Researcher: An arginine stands out at this site, a positive charge on a helix between loop aspartates and a hydrophobic patch. The target is a copper chaperone from Sinomicrobium, possibly a single domain of it: MKKEIPAIVEIFRTDITDPVRADICALVLSRHFPHAGIDFDLEDTDHILRIEDSDIDPEGIISVLKSMGITGDLL

The binder is a nanobody, numbered sequentially rather than by an antibody scheme, and it starts as: QVQLQESGGGLVQAGGSLRLSCAASGSDAKLDFITWYRQAPGKQREWVATMVVGNLTFYASSVEGRFTLSRDNAKNTVYLQMNSLKPEDTAVYYCNLFYDSKDYWGQGTQVTVSS

Co-folded model of the target and the binder:
Amino acid sequence: MKKEIPAIVEIFRTDITDPVRADICALVLSRHFPHAGIDFDLEDTDHILRIEDSDIDPEGIISVLKSMGITGDLL
Amino acid sequence: QVQLQESGGGLVQAGGSLRLSCAASGSDAKLDFITWYRQAPGKQREWVATMVVGNLTFYASSVEGRFTLSRDNAKNTVYLQMNSLKPEDTAVYYCNLFYDSKDYWGQGTQVTVSS
């Protein structure tokens, strides 16, 4: 079924500084949230994780990050 | 503080196998995000494989199908089983743990594959 509603964007601060770790984290997040757009901006001092989806569960995202030993805060 | 120790490297002929170990010590160390890298002389460090919690594993295309990650929670150790080794696999192999917002690295273990 096609998505016909606007995407929601949520921004998280993380402690990820390494591009390889960011790529792996994106793969794990994609497994849990298969329709989400996932982008990192590691040049930002907050090491930004951007999630775009029609429906976002910020607590679910933080829980997945925590399971990988990654700290994440909704901005 | 977490400490990592790699072991299991050595000299092996092409087509052979080795199993590397990455053992973690520390009172509350969790092996939630373990990555193997390798570095050959004069080359940049190369990602090899990653294991995250729940035994999810990811492999570089150059090693997929030949290398396998596993873990022993009782020993707090992650293993990299390397089969069908090739001369291009020759490198120092490093284990990295990401834990409590910090990177921990072992000192590396040499793998040499002769033809």
């Amino acid at each position: 079924m096609k998505k016909e509603i606007p995407a929601i964007v949520e921004i998280f601060r993380t402690d990820i500084t390494d591009p390889v770790r960011a790529d792996i984290c994106a793969l794990v997040l994609s497994r849990h949230f298969p329709h989400a757009g996932i982008d990192f901006d590691l040049e930002d001092t907050d090491h930004i994780l951007r999630i775009e989806d029609s429906d976002i569960d910020p607590e679910g995202i933080i829980s997945v990050l925590k399971s990988m030993g990654i700290t994440g805060d909704l901005l | 503080q977490v400490q990592l120790q790699e072991s299991g490297g050595g000299l092996v002929q092409a087509g052979g196998s080795l199993r590397l170990s990455c053992a973690a010590s520390g009172s509350d160390a969790k092996l939630d995000f373990i990555t193997w890298y390798r570095q050959a002389p004069g080359k940049q460090r190369e990602w090899v494989a990653t294991m995250v919690v729940g035994n999810l594993t990811f492999y570089a295309s150059s090693v997929e199908g030949r290398f396998t990650l596993s873990r022993d929670n009782a020993k707090n150790t992650v293993y990299l089983q390397m089969n069908s080794l090739k001369p291009e696999d020759t490198a120092v192999y490093y284990c990295n743990l990401f834990y409590d917002s910090k990177d921990y690295w072992g000192q590396g273990t040499q793998v040499t594959v002769s033809s």

Modeller: That arginine is R21. Every structure here is computed, and every verdict on binding is a prediction from a modelled interface, not a measurement. The target's helices present R21, V20, I24, L27, V28, R31, S67 and M68, while its loops supply D15, D18, G69 and I70. The nanobody meets them with all its CDR loops and with framework residue W47.

Researcher: What does the first trial, F98W in CDR3, do?

Modeller: Predicted affinity is about unchanged. F98 rests against the target's D15, R21, G69 and I70. Tryptophan keeps R21 and hydrogen-bonds to the G69 backbone, but gives up D15 and I70, while binder L56 loses target R31. The gains and losses may cancel, and the starting design remains the running best.

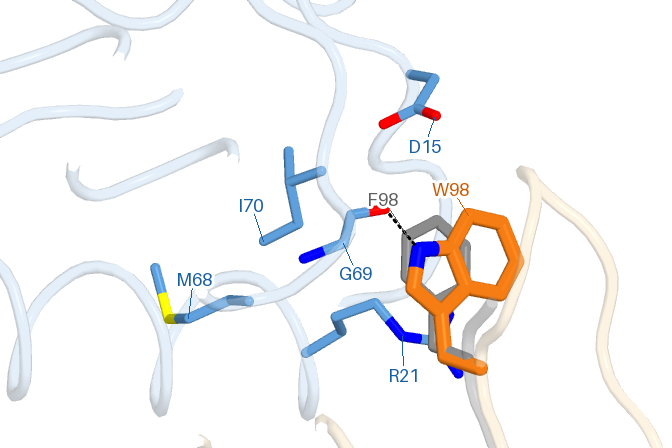
F98W near target D15, R21, M68, G69 and I70, with the old side chain gray, the new one orange and the target's residues blue. Dashes in these pictures mark polar contacts in a single prediction; only those that persist from model to model count as bonds in the text.

Researcher: And L56M, in CDR2?

Modeller: It comes out level in the prediction. Leucine lies against the target's R31; flexible methionine reaches V28 as well, and binder V53 picks up target M68. The extra contact brings no clear advantage, so leucine stays.

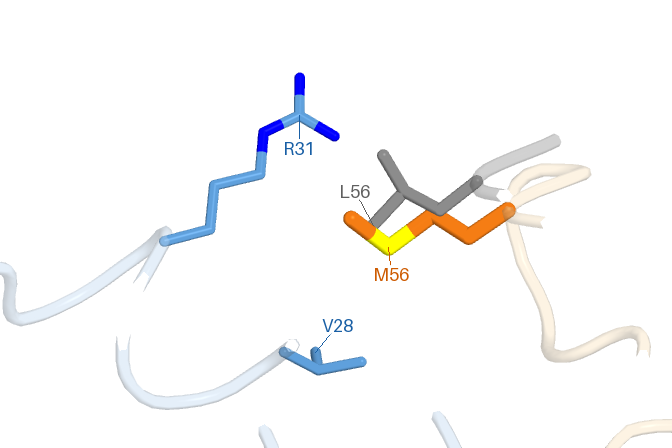
L56M beside target V28 and R31.

Researcher: What about V52Y in the same loop?

Modeller: Predicted affinity decreases. Valine only grazes the target's I24 and V28, and with tyrosine the complex has no reliable arrangement. The gap may be too small for a ring. We keep valine.

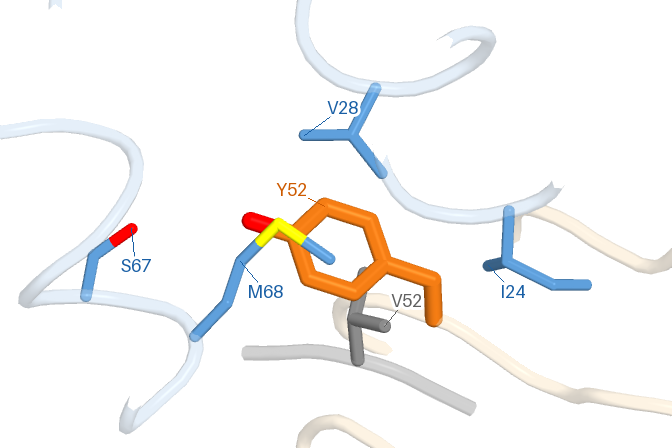
V52Y with target I24, V28, S67 and M68.

Researcher: How do T50K in CDR2 and D103S in CDR3 fare together?

Modeller: They come out far behind in the prediction and are dropped. T50 sits against the target's I24, and D103 forms a salt bridge with R21; the variant cannot be placed with confidence. Putting a charge by a hydrophobic residue could hurt, as could removing the arginine's partner, but this trial cannot separate them.

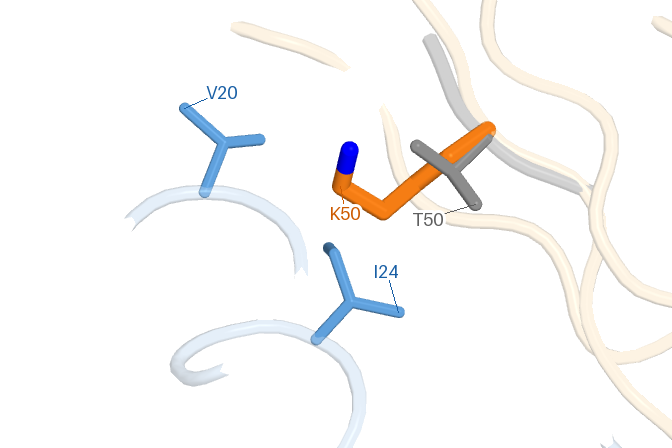
T50K near target V20 and I24, with the variant laid onto the earlier design's pose.

Researcher: And F58K in CDR2 with S101R in CDR3?

Modeller: Predicted affinity decreases, so neither is kept. F58 covers the target's I24, L27 and V28, while S101 hydrogen-bonds to D15. No dependable pose emerges for the variant. Lysine seems a poor match for that nonpolar patch, and arginine may be too long for serine's place, but either could be responsible.

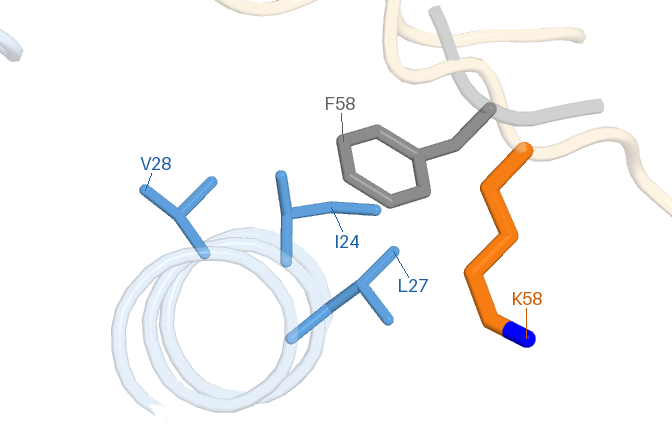
F58K facing target I24, L27 and V28.

Researcher: What happens with F33W, in CDR1?

Modeller: It falls behind in the prediction. F33 nestles among the target's R21, I24, M68 and I70, and with tryptophan the binding arrangement becomes uncertain. A larger ring plausibly fits that space less well. Phenylalanine stays.

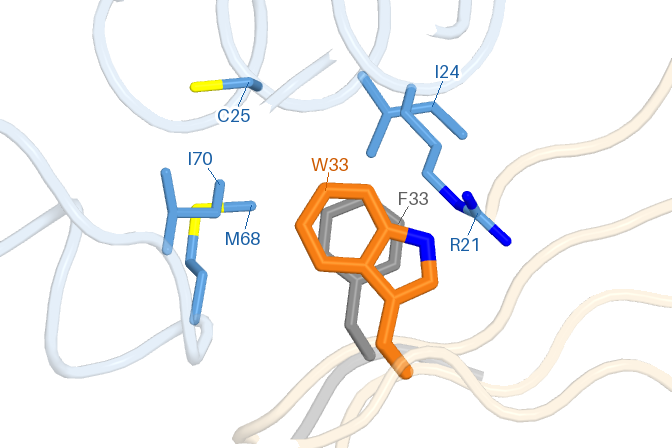
F33W among target R21, I24, C25, M68 and I70.

Researcher: How does L56R compare with the running best?

Modeller: Its predicted affinity is lower, and we discard it. Leucine leans on the target's R31, whereas the arginine variant has no trustworthy placement. Since neutral methionine is tolerated here, repulsion between positive charges is a reasonable guess.

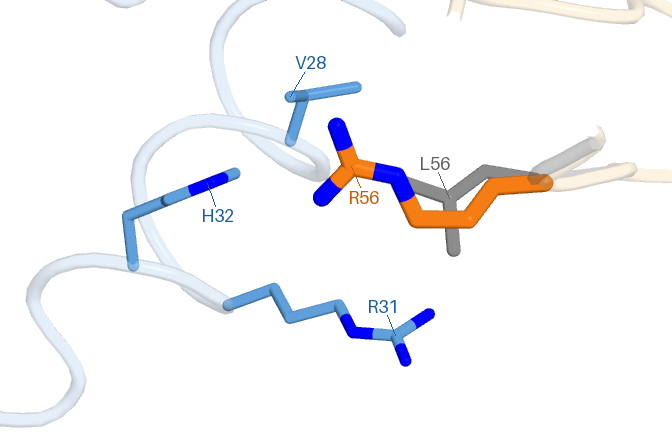
L56R near target V28, R31 and H32, with the variant laid onto the earlier design's pose.

Researcher: What about D100R, in CDR3?

Modeller: That comes out behind in the prediction. D100 just brushes the target's G69, and the variant's position on the target is unresolved. So faint a contact does not explain the loss, though the edit reverses a charge and adds bulk. Aspartate remains.

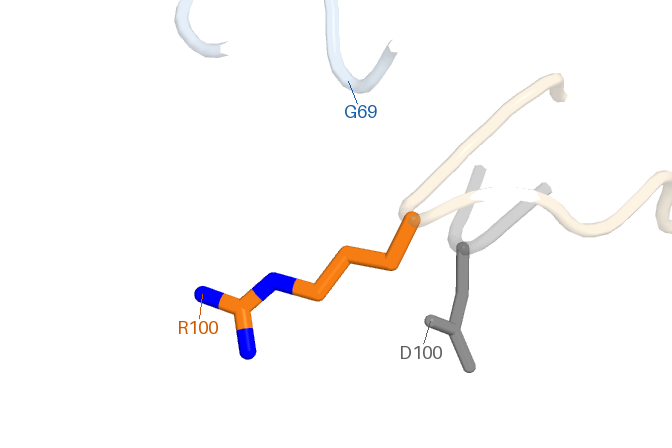
D100R beside target G69.

Researcher: And V53G, in CDR2?

Modeller: Predicted affinity increases, making this the new running best. Valine presses against the target's S67, which glycine hardly reaches, and binder F98 loses target I70. Lost contacts do not account for a gain. Glycine may ease crowding or let the loop adopt a more comfortable shape.

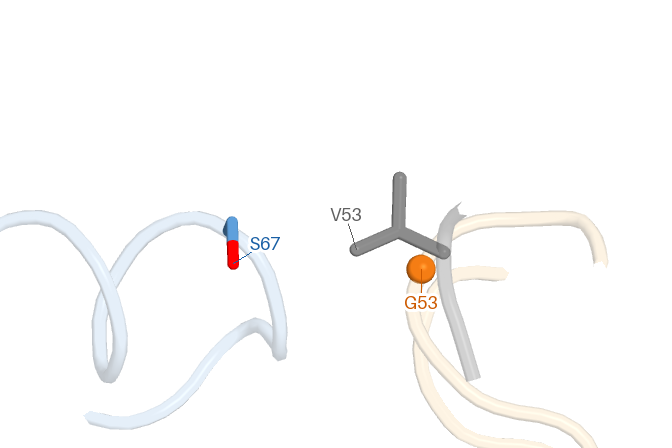
V53G next to target S67.

Researcher: With G53 in place, what does V52F do?

Modeller: It drops far behind in the prediction. Valine now skims the target's I24, V28 and M68, and phenylalanine leaves no convincing pose. Tyrosine also loses here, which suggests that bulk is the problem rather than a hydroxyl. We retain V52.

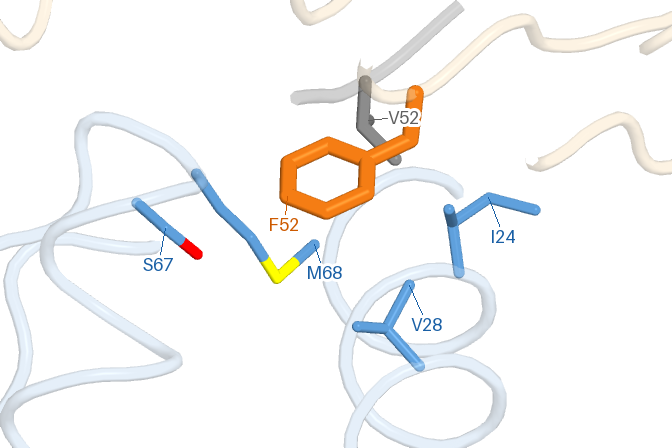
V52F with target I24, V28, S67 and M68.

Researcher: How about F98Y?

Modeller: Predicted affinity decreases. In the running best, F98 lies against the target's D15 and R21. Tyrosine hydrogen-bonds to D15, including its backbone, and touches R21 and I70, while binder V52 gains target V28. These richer contacts do not explain the result, and they show that added hydrogen bonds need not help. The edit is set aside.

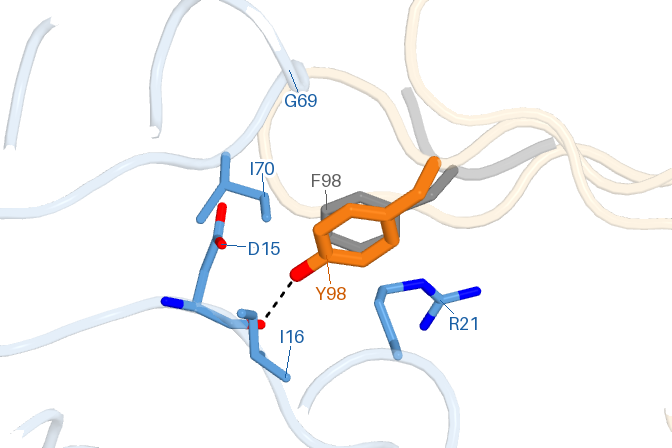
F98Y near target D15, I16, R21, G69 and I70.

Researcher: What does F33N give?

Modeller: A large decrease in predicted affinity. Phenylalanine's contacts with the target's R21, I24, M68 and I70 give way to an uncertain complex. Small, polar asparagine probably cannot fill that mostly hydrophobic space, so F33 stays.

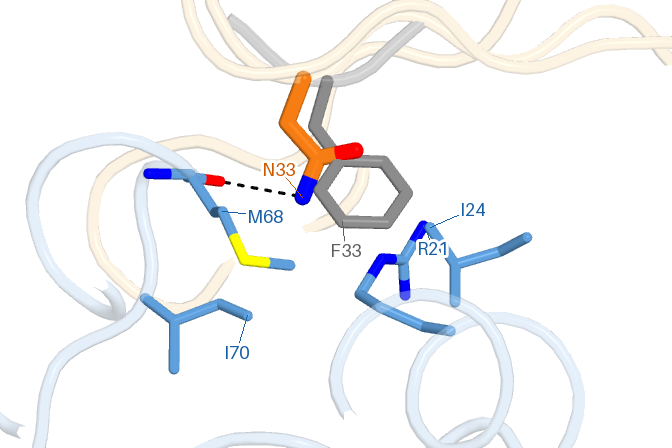
F33N among target R21, I24, M68 and I70.

Researcher: And K30G, in CDR1?

Modeller: It comes out behind in the prediction and is not kept. Neither lysine nor glycine makes lasting contact with the target, and binder V52 actually gains target V28. The contacts offer no explanation; glycine might loosen the loop that carries F33.

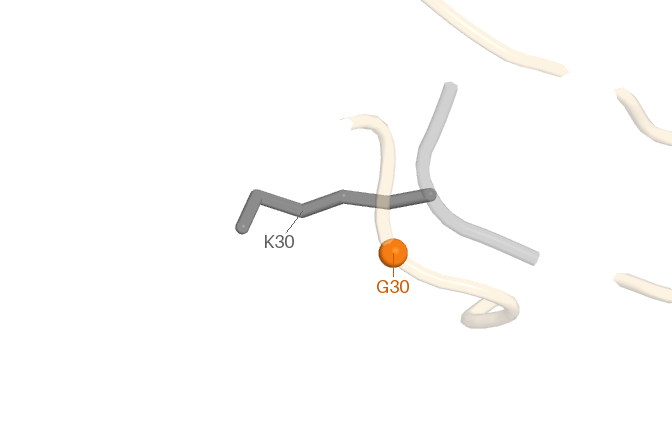
K30G, with no target residue close enough to be drawn.

Researcher: What is the outcome for D103E?

Modeller: Predicted affinity decreases. Glutamate preserves aspartate's salt bridge with the target's R21 and also lies along that arginine, but it brings its negative charge close to the target's D18. That repulsion probably outweighs the added contact. The shorter acid stays.

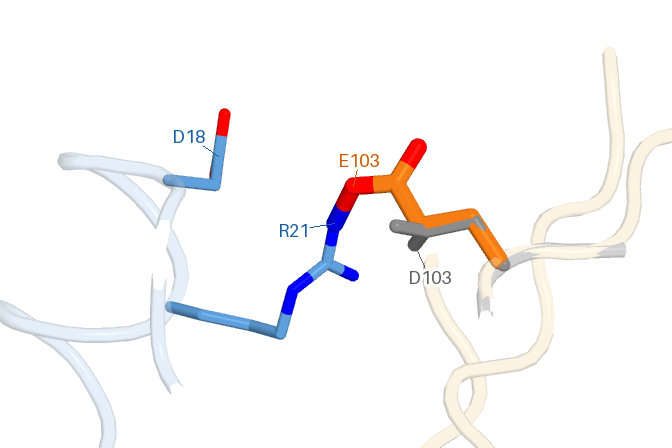
D103E near target D18 and R21.

Researcher: And F33Y?

Modeller: The prediction puts it far behind. Phenylalanine fits among the target's R21, I24, M68 and I70, but adding just a hydroxyl leaves the pose in doubt. Together with tryptophan and asparagine, this suggests a pocket selective for both size and nonpolar character. We keep F33.

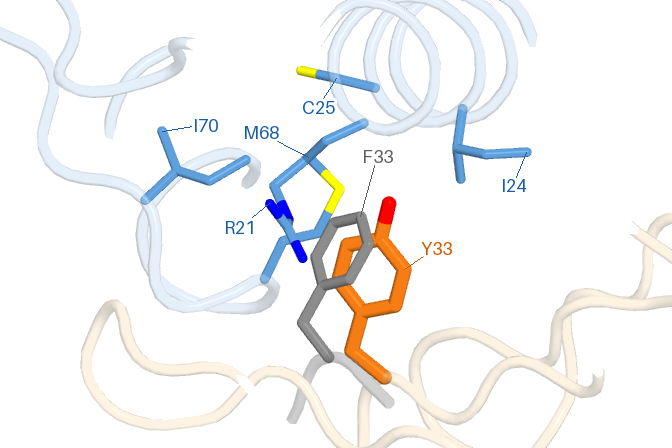
F33Y among target R21, I24, C25, M68 and I70.

Researcher: What about N55G in CDR2 combined with F98W?

Modeller: The pair comes out ahead in the prediction, and both edits join the running best. Position 55 has no persistent target contact before or after. W98 keeps phenylalanine's contacts with the target's D15 and R21 and adds a hydrogen bond to the G69 backbone, while binder D32 regains target M68. F98W alone is neutral on the starting design, but G53 is now present and N55G has no trial of its own, so neither edit can claim the credit.

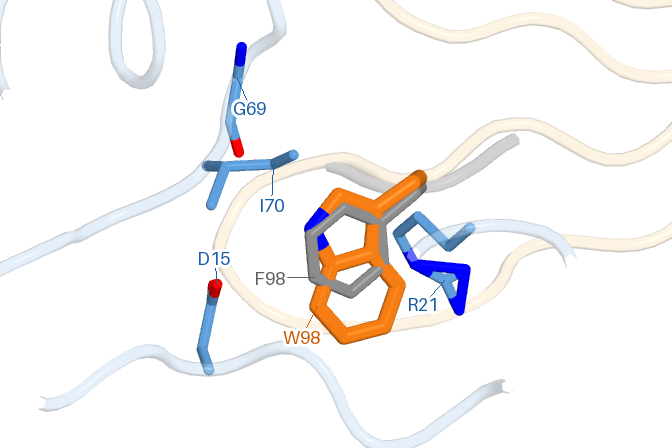
F98W near target D15, R21, G69 and I70.

Researcher: How does F58I fare?

Modeller: Predicted affinity decreases sharply. Phenylalanine spans the target's I24, L27, V28 and R31; isoleucine retains only L27 and R31, and binder W47 loses target V20. New hydrogen bonds appear, between the backbones of binder G53 and target S67, and from binder N96 to target R21. They apparently cannot make up for the lost hydrophobic cover, so F58 remains.

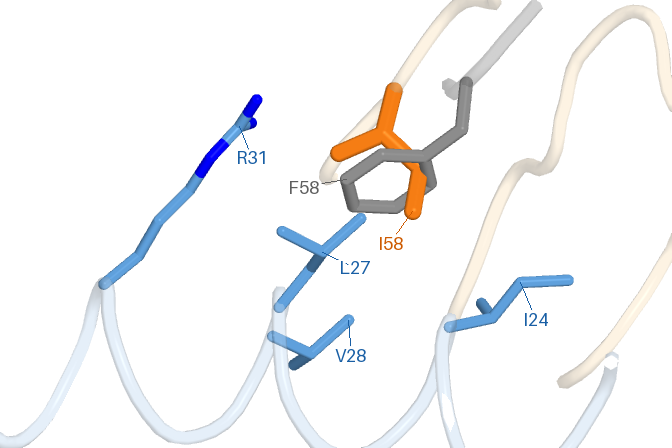
F58I facing target I24, L27, V28 and R31.

Researcher: What does D32L do in CDR1?

Modeller: It moves ahead in the prediction and becomes the running best. Aspartate lies against the target's S67 and M68, while leucine settles against M68 and G69. A nonpolar side chain probably suits the methionine better, and avoids the cost of stripping water from a charge that has no partner there.

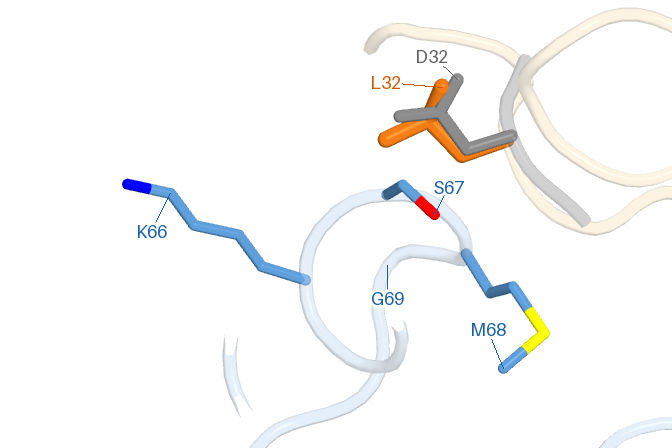
D32L beside target K66, S67, M68 and G69.

Researcher: And A29V in CDR1 with G54D in CDR2?

Modeller: Predicted affinity stays about the same. Neither position holds a contact with the target, before or after, although binder L56 loses target V28. That is consistent with both lying outside the interface. Neither edit is carried forward.

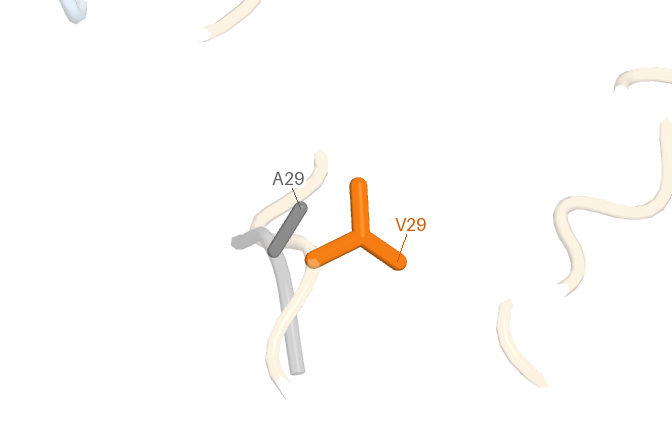
A29V, with no target residue near enough to be drawn.

Researcher: Which design is best overall?

Modeller: The one carrying D32L, V53G, N55G and F98W. It comes out far ahead of the start in the prediction, though confidence in its modelled interface is only moderate. Its sequence is: QVQLQESGGGLVQAGGSLRLSCAASGSDAKLLFITWYRQAPGKQREWVATMVGGGLTFYASSVEGRFTLSRDNAKNTVYLQMNSLKPEDTAVYYCNLWYDSKDYWGQGTQVTVSS

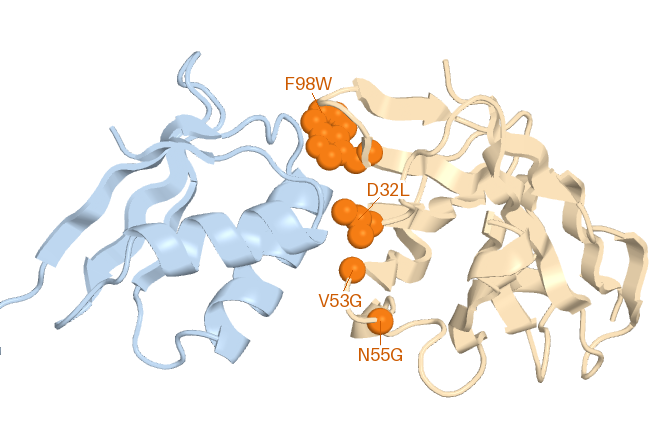
The whole final complex, with the target pale blue, the binder pale orange and the side chains that differ from the start as orange spheres.

Researcher: So what does this target want from a binder?

Modeller: The predictions favor closely fitted hydrophobic cover over its helices. Binder F33 sits among the target's R21, I24, M68 and I70, and comes out ahead of every replacement tried. F58 supplies a broad ring across I24, L27 and V28. Around them, binder W47 covers target V20 and I24, T50 meets I24, a compact V52 meets M68, and nonpolar L32 lies against M68 and G69. At binder position 56, leucine or methionine suits the target's V28 and R31.

At the polar edge, the predictions favor a short acid, binder D103, that pairs with target R21 while staying clear of D18. Binder S101 hydrogen-bonds to target D15. In the final model W98 does too, and it also rests against R21. Glycine is favored at binder position 53, while the support for G55 and W98 applies only to the pair.

The changes to avoid on the binder, according to these predictions, are rings at 52, a larger or more polar residue at 33, isoleucine in place of the ring at 58, arginine at 56 or 100, tyrosine at 98, glycine at 30 and a longer acid at 103. Extra hydrogen bonds appear to be a poor trade for a well-fitted hydrophobic core.